# Editing a minibinder against an actinomycete phosphopantetheine-binding protein

The target is a phosphopantetheine-binding protein from Actinomycetes.

Target sequence: MSTENHLRQDSAEEAEGTPWPVEFERLLRRHCRFVAATDPIEPDAPMVALGLDSLATLVMILEIEATFSVAFPDAMLAGEQDSARGLWSLVSRLTAEQRSDPR

Starting binder sequence: SYKEIIEELKRVYRLLKERAKDDPALHPVFDRIQQVLDEMERLAERIEQGDDEFAEELDELVAYLTKLLKDIYIYIKRKEAERRRRGNN

In silico complex, binder last:
């Protein structure tokens, strides 16, 4: 019996040295234009400093909602996204709230 | 580059179109967006060929579609919230 399946199902595979899973890392790198492929994404850097502009924000929000099956609040588009850590924390909370029932 | 910007706008357009495929009120708006995207591609090609005078028009279309796509996203979110308030009927 492989315990690897349980670990993958109970907690998403994390990107190396980050508080988020690989799927979220790939999504961030598609939209943050100022991050070189070999550089780490600084979890607390403002997303705009990583090269996330208004159009890329919209694309990223849509992709996150589809990928993680979550619904962001309407104010998400009007507000400035904090940091990658903050964004992942929100996605994690929404995922738990929207999946916790019915079990 | 304009090519990259146009491809990103197309990605938003396709994502929104799929998400709102059951809302017929948006079908004419999506048709209009497709027409604008086609025009933007033609303008980008002219700029690539050296006709820089089209850059201002293309910039205006980028701003126009970006705002329109954001408005459509907000509309979709509102419609989804309304469906939740009515319950599951």
């Amino acid at each position: 019996m492989s315990t690897e399946n349980h670990l993958r199902q109970d907690s998403a595979e994390e990107a190396e040295g980050t508080p988020w899973p690989v799927e979220f890392e790939r999504l961030l790198r598609r939209h943050c234009r100022f991050v070189a492929a070999t550089d780490p994404i600084e979890p607390d850097a403002p997303m705009v400093a990583l090269g996330l502009d208004s159009l890329a924000t919209l694309v990223m929000i849509l992709e996150i909602e589809a990928t993680f099956s979550v619904a962001f609040p309407d104010a998400m588009l009007a507000g400035e996204q904090d940091s990658a850590r903050g964004l992942w924390s929100l996605v994690s909370r929404l995922t738990a709230e929207q999946r916790s029932d019915p079990r | 580059s304009y090519k990259e910007i146009i491809e990103e706008l197309k990605r938003v357009y396709r994502l929104l179109k799929e998400r709102a495929k059951d809302d017929p009120a948006l079908h004419p708006v999506f048709d209009r967006i497709q027409q604008v995207l086609d025009e933007m591609e033609r303008l980008a090609e002219r700029i690539e060929q050296g006709d820089d005078e089209f850059a201002e028009e293309l910039d205006e279309l980028v701003a126009y579609l970006t705002k329109l796509l954001k408005d459509i996203y907000i509309y979709i979110k509102r419609k989804e919230a309304e469906r939740r308030r009515r319950g599951n009927n």

All structures and outcomes described here are computed predictions, not experimental measurements.

## Candidate 1: L9->V + Y73->W

Binder L9, in helix 1, rests against target L55. Binder Y73, in helix 3, lies against target L58, I61, L62, E65 and L77 and hydrogen-bonds to E65.

Given these edits, the model expects weaker binding than for the starting sequence, which remains the working design. No reliable bound structure emerges. Valine may fall short of L55, or tryptophan may fit the tyrosine's site poorly.

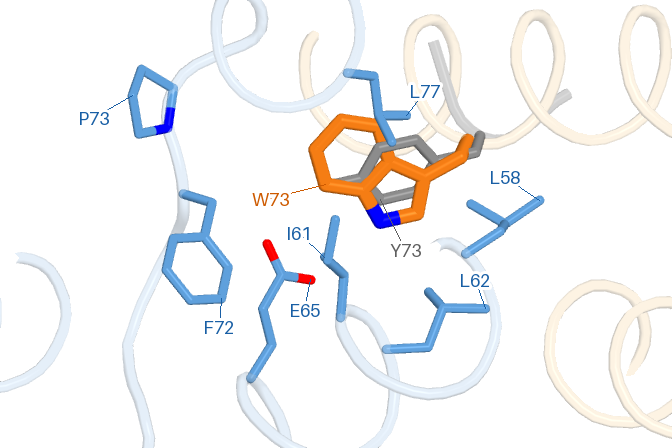
Y73->W beside target L58, I61, L62, E65 and L77, with the old side chain gray, the new one orange and the target's residues blue. In every panel, a dashed line is a polar contact in that particular model; some don't hold up in repeat predictions, and the text doesn't count them.

## Candidate 2: Y73->L + I74->G

This pair replaces the same tyrosine and its neighbor, binder I74, which contacts target L77.

The edited binder is predicted to hold the target less well than the working design and is set aside. Its placement is uncertain. Leucine cannot make the hydrogen bond to E65, while glycine removes a side chain and tends to loosen helices, so either could be responsible.

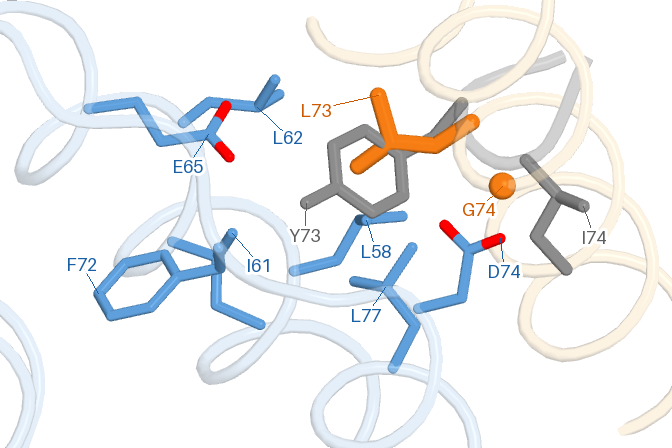
Y73->L + I74->G near target L58, I61, L62, E65, D74 and L77.

## Candidate 3: K77->R

Binder K77, in helix 3, forms a salt bridge with target E65 and a hydrogen bond to the backbone of target F72.

With arginine here, predicted binding goes down, and lysine stays. The model cannot settle on a complex. Since the charge is preserved, shape may matter: lysine's compact tip could reach both partners more easily than arginine's broad, flat one.

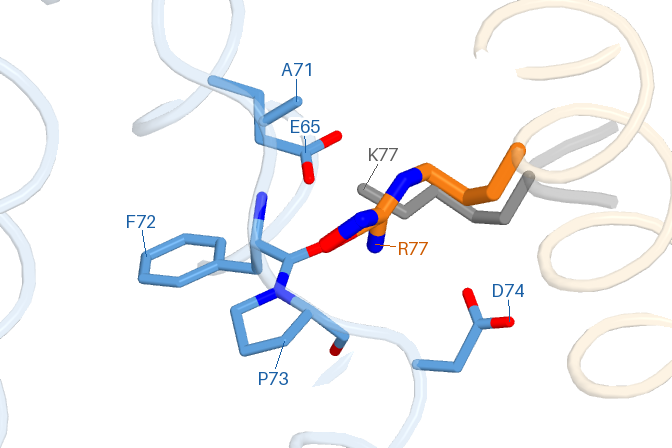
K77->R near target E65, A71, F72, P73 and D74.

## Candidate 4: I74->E

Binder I74 makes a hydrophobic contact with target L77.

The edit hinders predicted binding and is dropped. There is no dependable structure to inspect, but glutamate is a poor partner for leucine, and its charge could be repelled by nearby target D74.

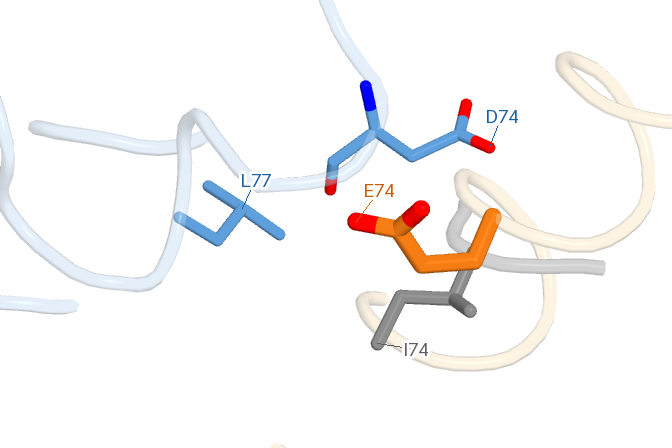
I74->E near target D74 and L77.

## Candidate 5: L15->G

Binder L15, in helix 1, sits against target L62.

Given glycine, the model expects diminished binding, so leucine is retained. The binding mode becomes uncertain. The likely costs are a lost hydrophobic contact and a less stable helix.

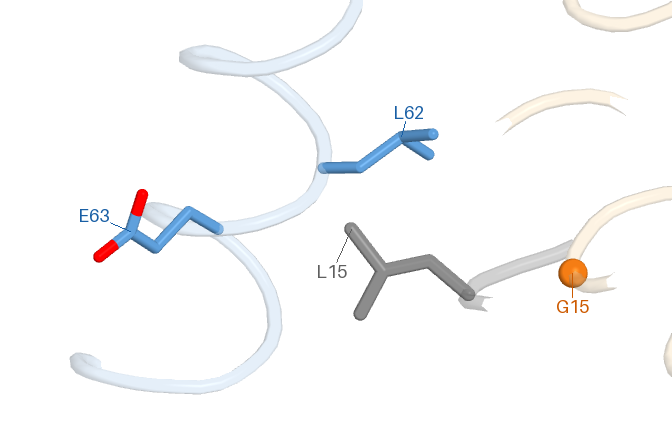
L15->G near target L62 and E63.

## Candidate 6: R11->P + I74->M

Binder R11, in helix 1, contacts target V59 and forms a salt bridge with E63, but also lies near the positively charged target R30. Binder I74 contacts target L77.

This binder is predicted to stick less well than the working design, and neither edit is kept. The model finds no convincing arrangement. Proline disrupts helical hydrogen bonding and is the natural suspect, though methionine may contribute.

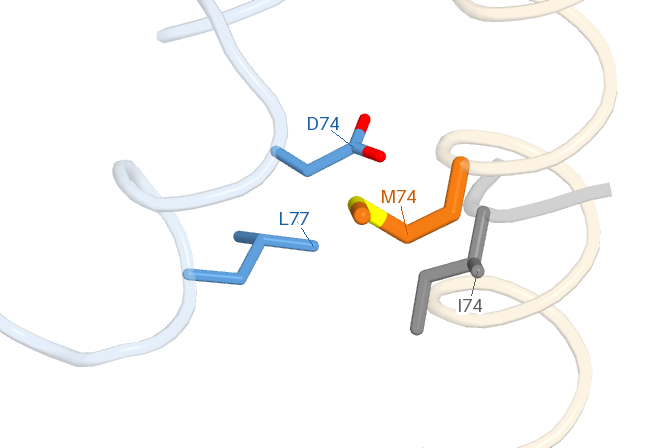
I74->M near target D74 and L77.

## Candidate 7: R11->T

Binder R11 is now replaced alone, removing a side chain that sits between attraction to target E63 and repulsion from target R30.

Predicted binding goes up, and R11->T enters the working design. Threonine only grazes target V59, and the salt bridge is gone. Relief from the repulsion, or from accommodating a long side chain, apparently outweighs that loss.

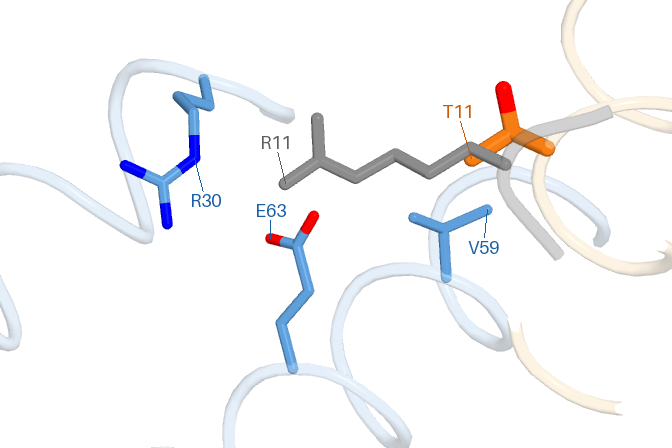
R11->T near target R30, V59 and E63.

## Candidate 8: E8->A

In the working design, binder E8 of helix 1 touches target L55 and lies close to target D53, another negative charge.

The edit helps predicted binding and is carried forward. Alanine keeps the L55 contact, and binder V12 gains one with target L62. Removing the like-charge pair probably lets helix 1 settle more comfortably, and alanine also favors helices.

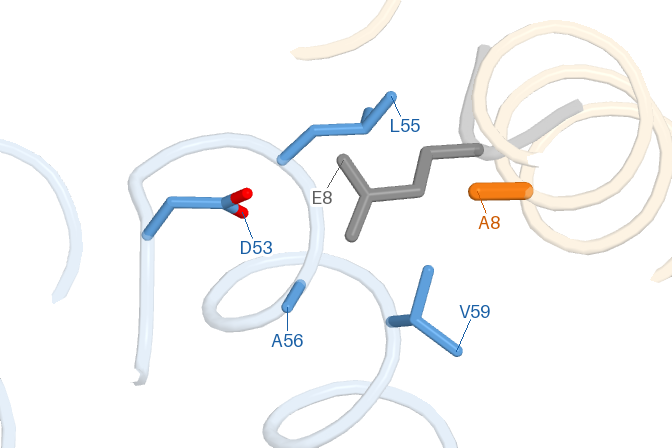
E8->A near target D53, L55, A56 and V59.

## Candidate 9: L69->Y + Y73->F

Binder L69, in helix 3, just brushes target L58. Binder Y73 spans the hydrophobic patch around L58 and offers its hydroxyl to target E65.

Given both edits, the model expects weaker binding, and the working design stands. Y69 still only brushes L58. F73 keeps target I61, L62 and L77 but loses L58 and E65, while binder K70 shifts from target L77 to L58. The missing hydroxyl is a plausible cause, although the added bulk at 69 may share the blame.

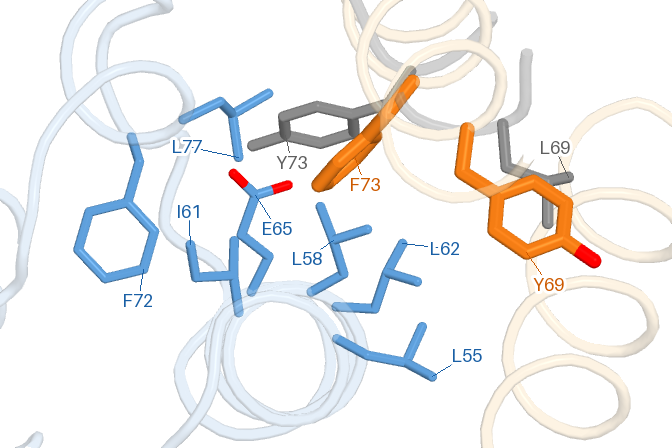
L69->Y + Y73->F near target L55, L58, I61, L62, E65, F72 and L77.

## Candidate 10: I74->F

Binder I74 again starts out against target L77.

The phenylalanine version is predicted to bind less well than the working design and is discarded. The ring keeps L77 and also reaches target D74. That extra contact may be a liability, since a nonpolar ring could shield the aspartate from water without offering it a partner.

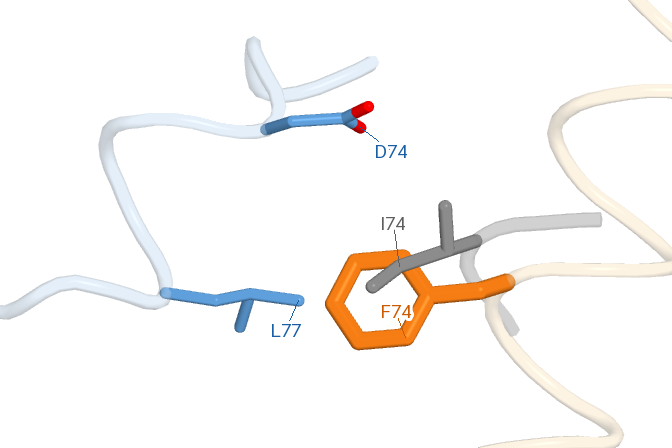
I74->F near target D74 and L77.

## Candidate 11: T11->I + V12->Y

Binder T11 lightly touches target V59, while binder V12, next along helix 1, nestles against target L58, V59 and L62.

With this pair, predicted binding falls, and both edits are dropped. I11 makes fuller contact with V59, Y12 keeps the valine's partners, and binder K70 gains target L58. These contacts do not explain the decline, though tyrosine may be too bulky for a close approach.

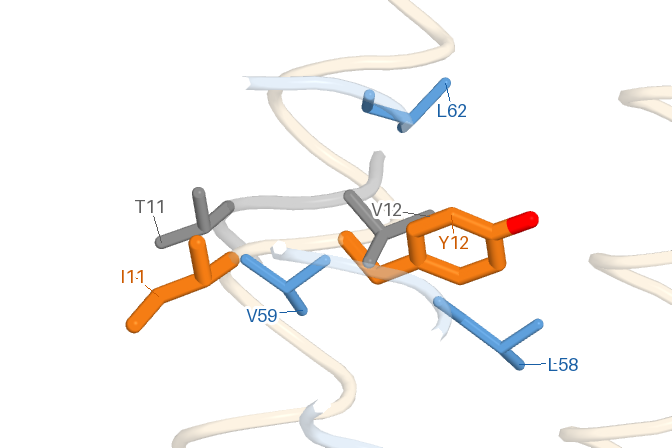
T11->I + V12->Y near target L58, V59 and L62.

## Candidate 12: T11->V + Y73->D

Binder T11 has only its light contact with target V59. Binder Y73 covers target L58, I61, L62 and L77 and hydrogen-bonds to E65.

Together the edits severely hinder predicted binding, and neither is kept. No trustworthy complex is obtained. Valine is close to threonine in size, so aspartate is the likelier cause: it would put a negative charge on a hydrophobic patch beside E65.

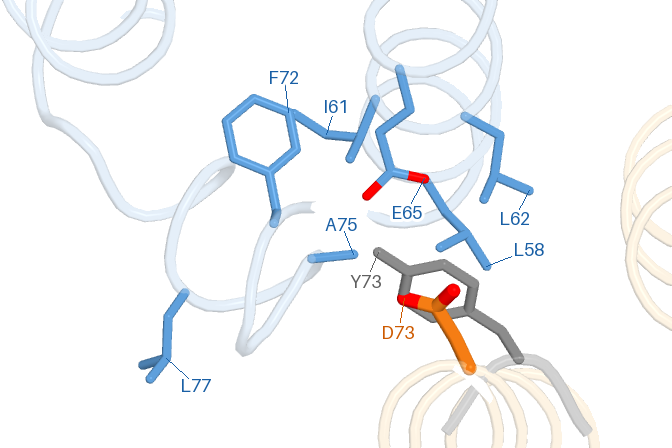
Y73->D near target L58, I61, L62, E65, F72 and L77.

## Candidate 13: N88->L

Binder N88 lies in the C-terminal tail and makes no consistent contact with the target.

Given leucine, the model expects essentially unaltered binding, and the working design keeps asparagine. Leucine finds no lasting partner either, which probably explains why it matters so little.

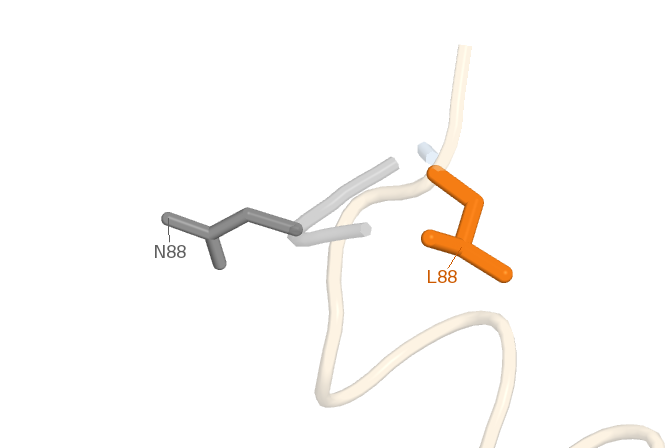
N88->L, with the old binder laid onto the new pose and no target residue close enough to draw.

## Candidate 14: I47->V + K70->I

Binder I47, in helix 2, has no regular contact with the target. Binder K70, in helix 3, hydrogen-bonds to target S54 and leans on target L77.

This binder is predicted to stick far less well than the working design and is set aside. Its position on the target is unresolved. Isoleucine cannot make the bond to S54, and the smaller valine might disturb the binder's own packing.

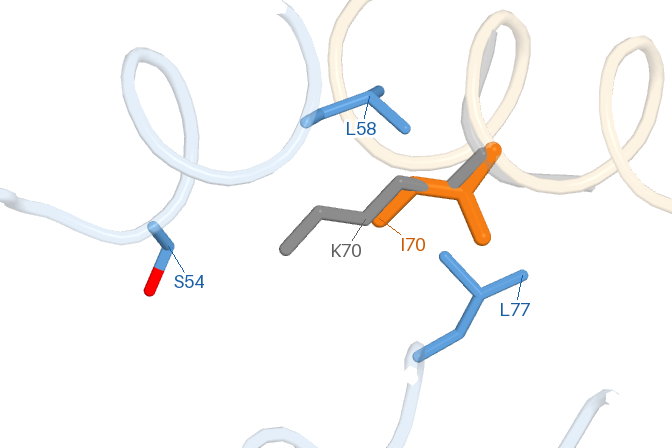
K70->I near target S54, L58 and L77.

## Candidate 15: I5->T + V12->A

Binder I5, early in helix 1, skims target L55. Binder V12 contacts target L58, V59 and L62.

Predicted binding rises sharply, and both edits join the working design. T5 still skims L55, and A12 keeps only L58. In helix 3, binder T66 gains contact with target L55 while binder I74 loses target L77. These shifts suggest that the binder reseats, perhaps because alanine takes less room, but neither edit is tested alone.

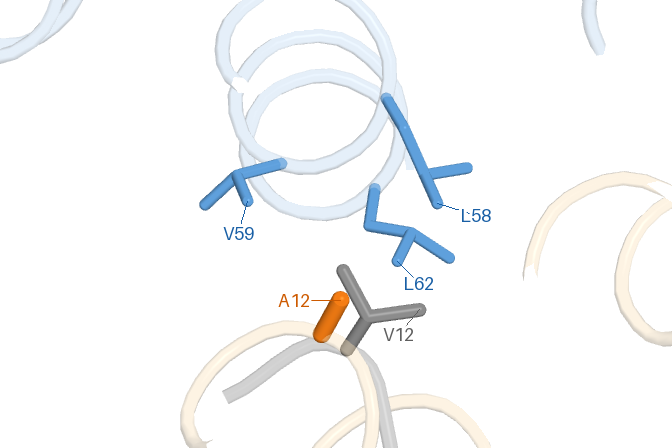
V12->A near target L58, V59 and L62.

## Candidate 16: K70->I

In the working design, binder K70 lies along target S54 and L77 and hydrogen-bonds to S54.

On its own, this edit hinders predicted binding, so lysine stays. Isoleucine makes only glancing contact with target S54 and L58, losing both the hydrogen bond and L77. The position seems to need reach and a polar tip.

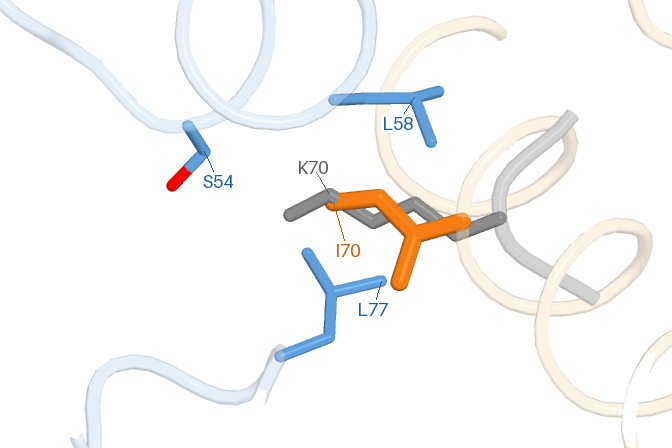
K70->I near target S54, L58 and L77.

## Candidate 17: K70->R

The same binder lysine, with its bond to target S54 and contact with target L77, is exchanged for another long, positive residue.

Given arginine, the model expects about the same binding, and the working design keeps lysine. R70 preserves the S54 hydrogen bond, contacts target L58 and L77, and adds a hydrogen bond to the L77 backbone. The extra contacts bring no clear gain, suggesting that lysine already supplies what is needed.

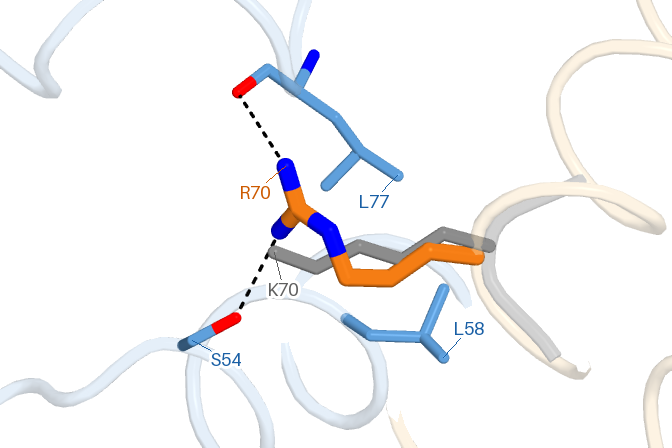
K70->R near target S54, L58 and L77.

## What the predictions favor

The best design is candidate 15, carrying I5->T + E8->A + R11->T + V12->A. It is predicted to bind far better than the start, with a confidently modelled interface.

Final binder sequence: SYKETIEALKTAYRLLKERAKDDPALHPVFDRIQQVLDEMERLAERIEQGDDEFAEELDELVAYLTKLLKDIYIYIKRKEAERRRRGNN

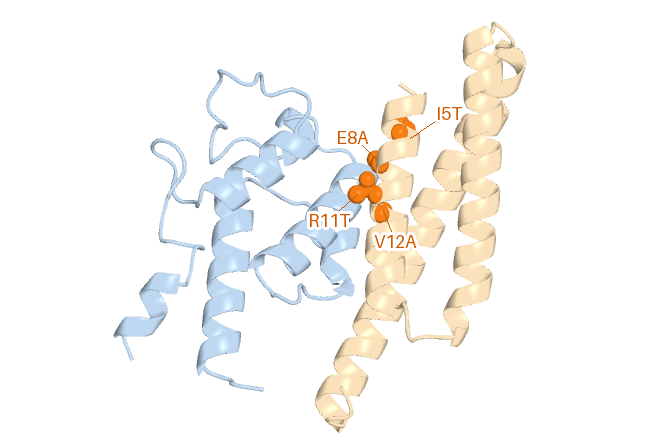
The final complex, with the target pale blue, the binder pale orange and the side chains that differ from the start as orange spheres.

On binder helix 1, the predictions favor small, uncharged residues at 8, 11 and 12, facing target L55, V59 and L58 respectively, although the evidence at 12 comes only from paired edits. Leucines supply the hydrophobic cover, L9 on target L55 and L15 and L16 on target L62. Binder R19 pairs with target E65.

On binder helix 3, they favor tyrosine at 73, with its ring over target L58, I61, L62 and L77 and its hydroxyl on E65. Every replacement there fares worse, though always alongside a second edit. Position 70 suits a long hydrogen-bond donor for target S54, either lysine or arginine. Position 77 prefers lysine, linking target E65 and the F72 backbone. Binder T66 against target L55 and a salt bridge from binder R78 to target D74 complete the interface.

The predictions argue against like charges near target R30 and D53, glutamate or phenylalanine at binder position 74, and glycine or proline in the contacting helices. Extra contacts alone are a poor guide: against this target, the predicted gains all come with smaller side chains on helix 1 while the anchors on helix 3 stay in place.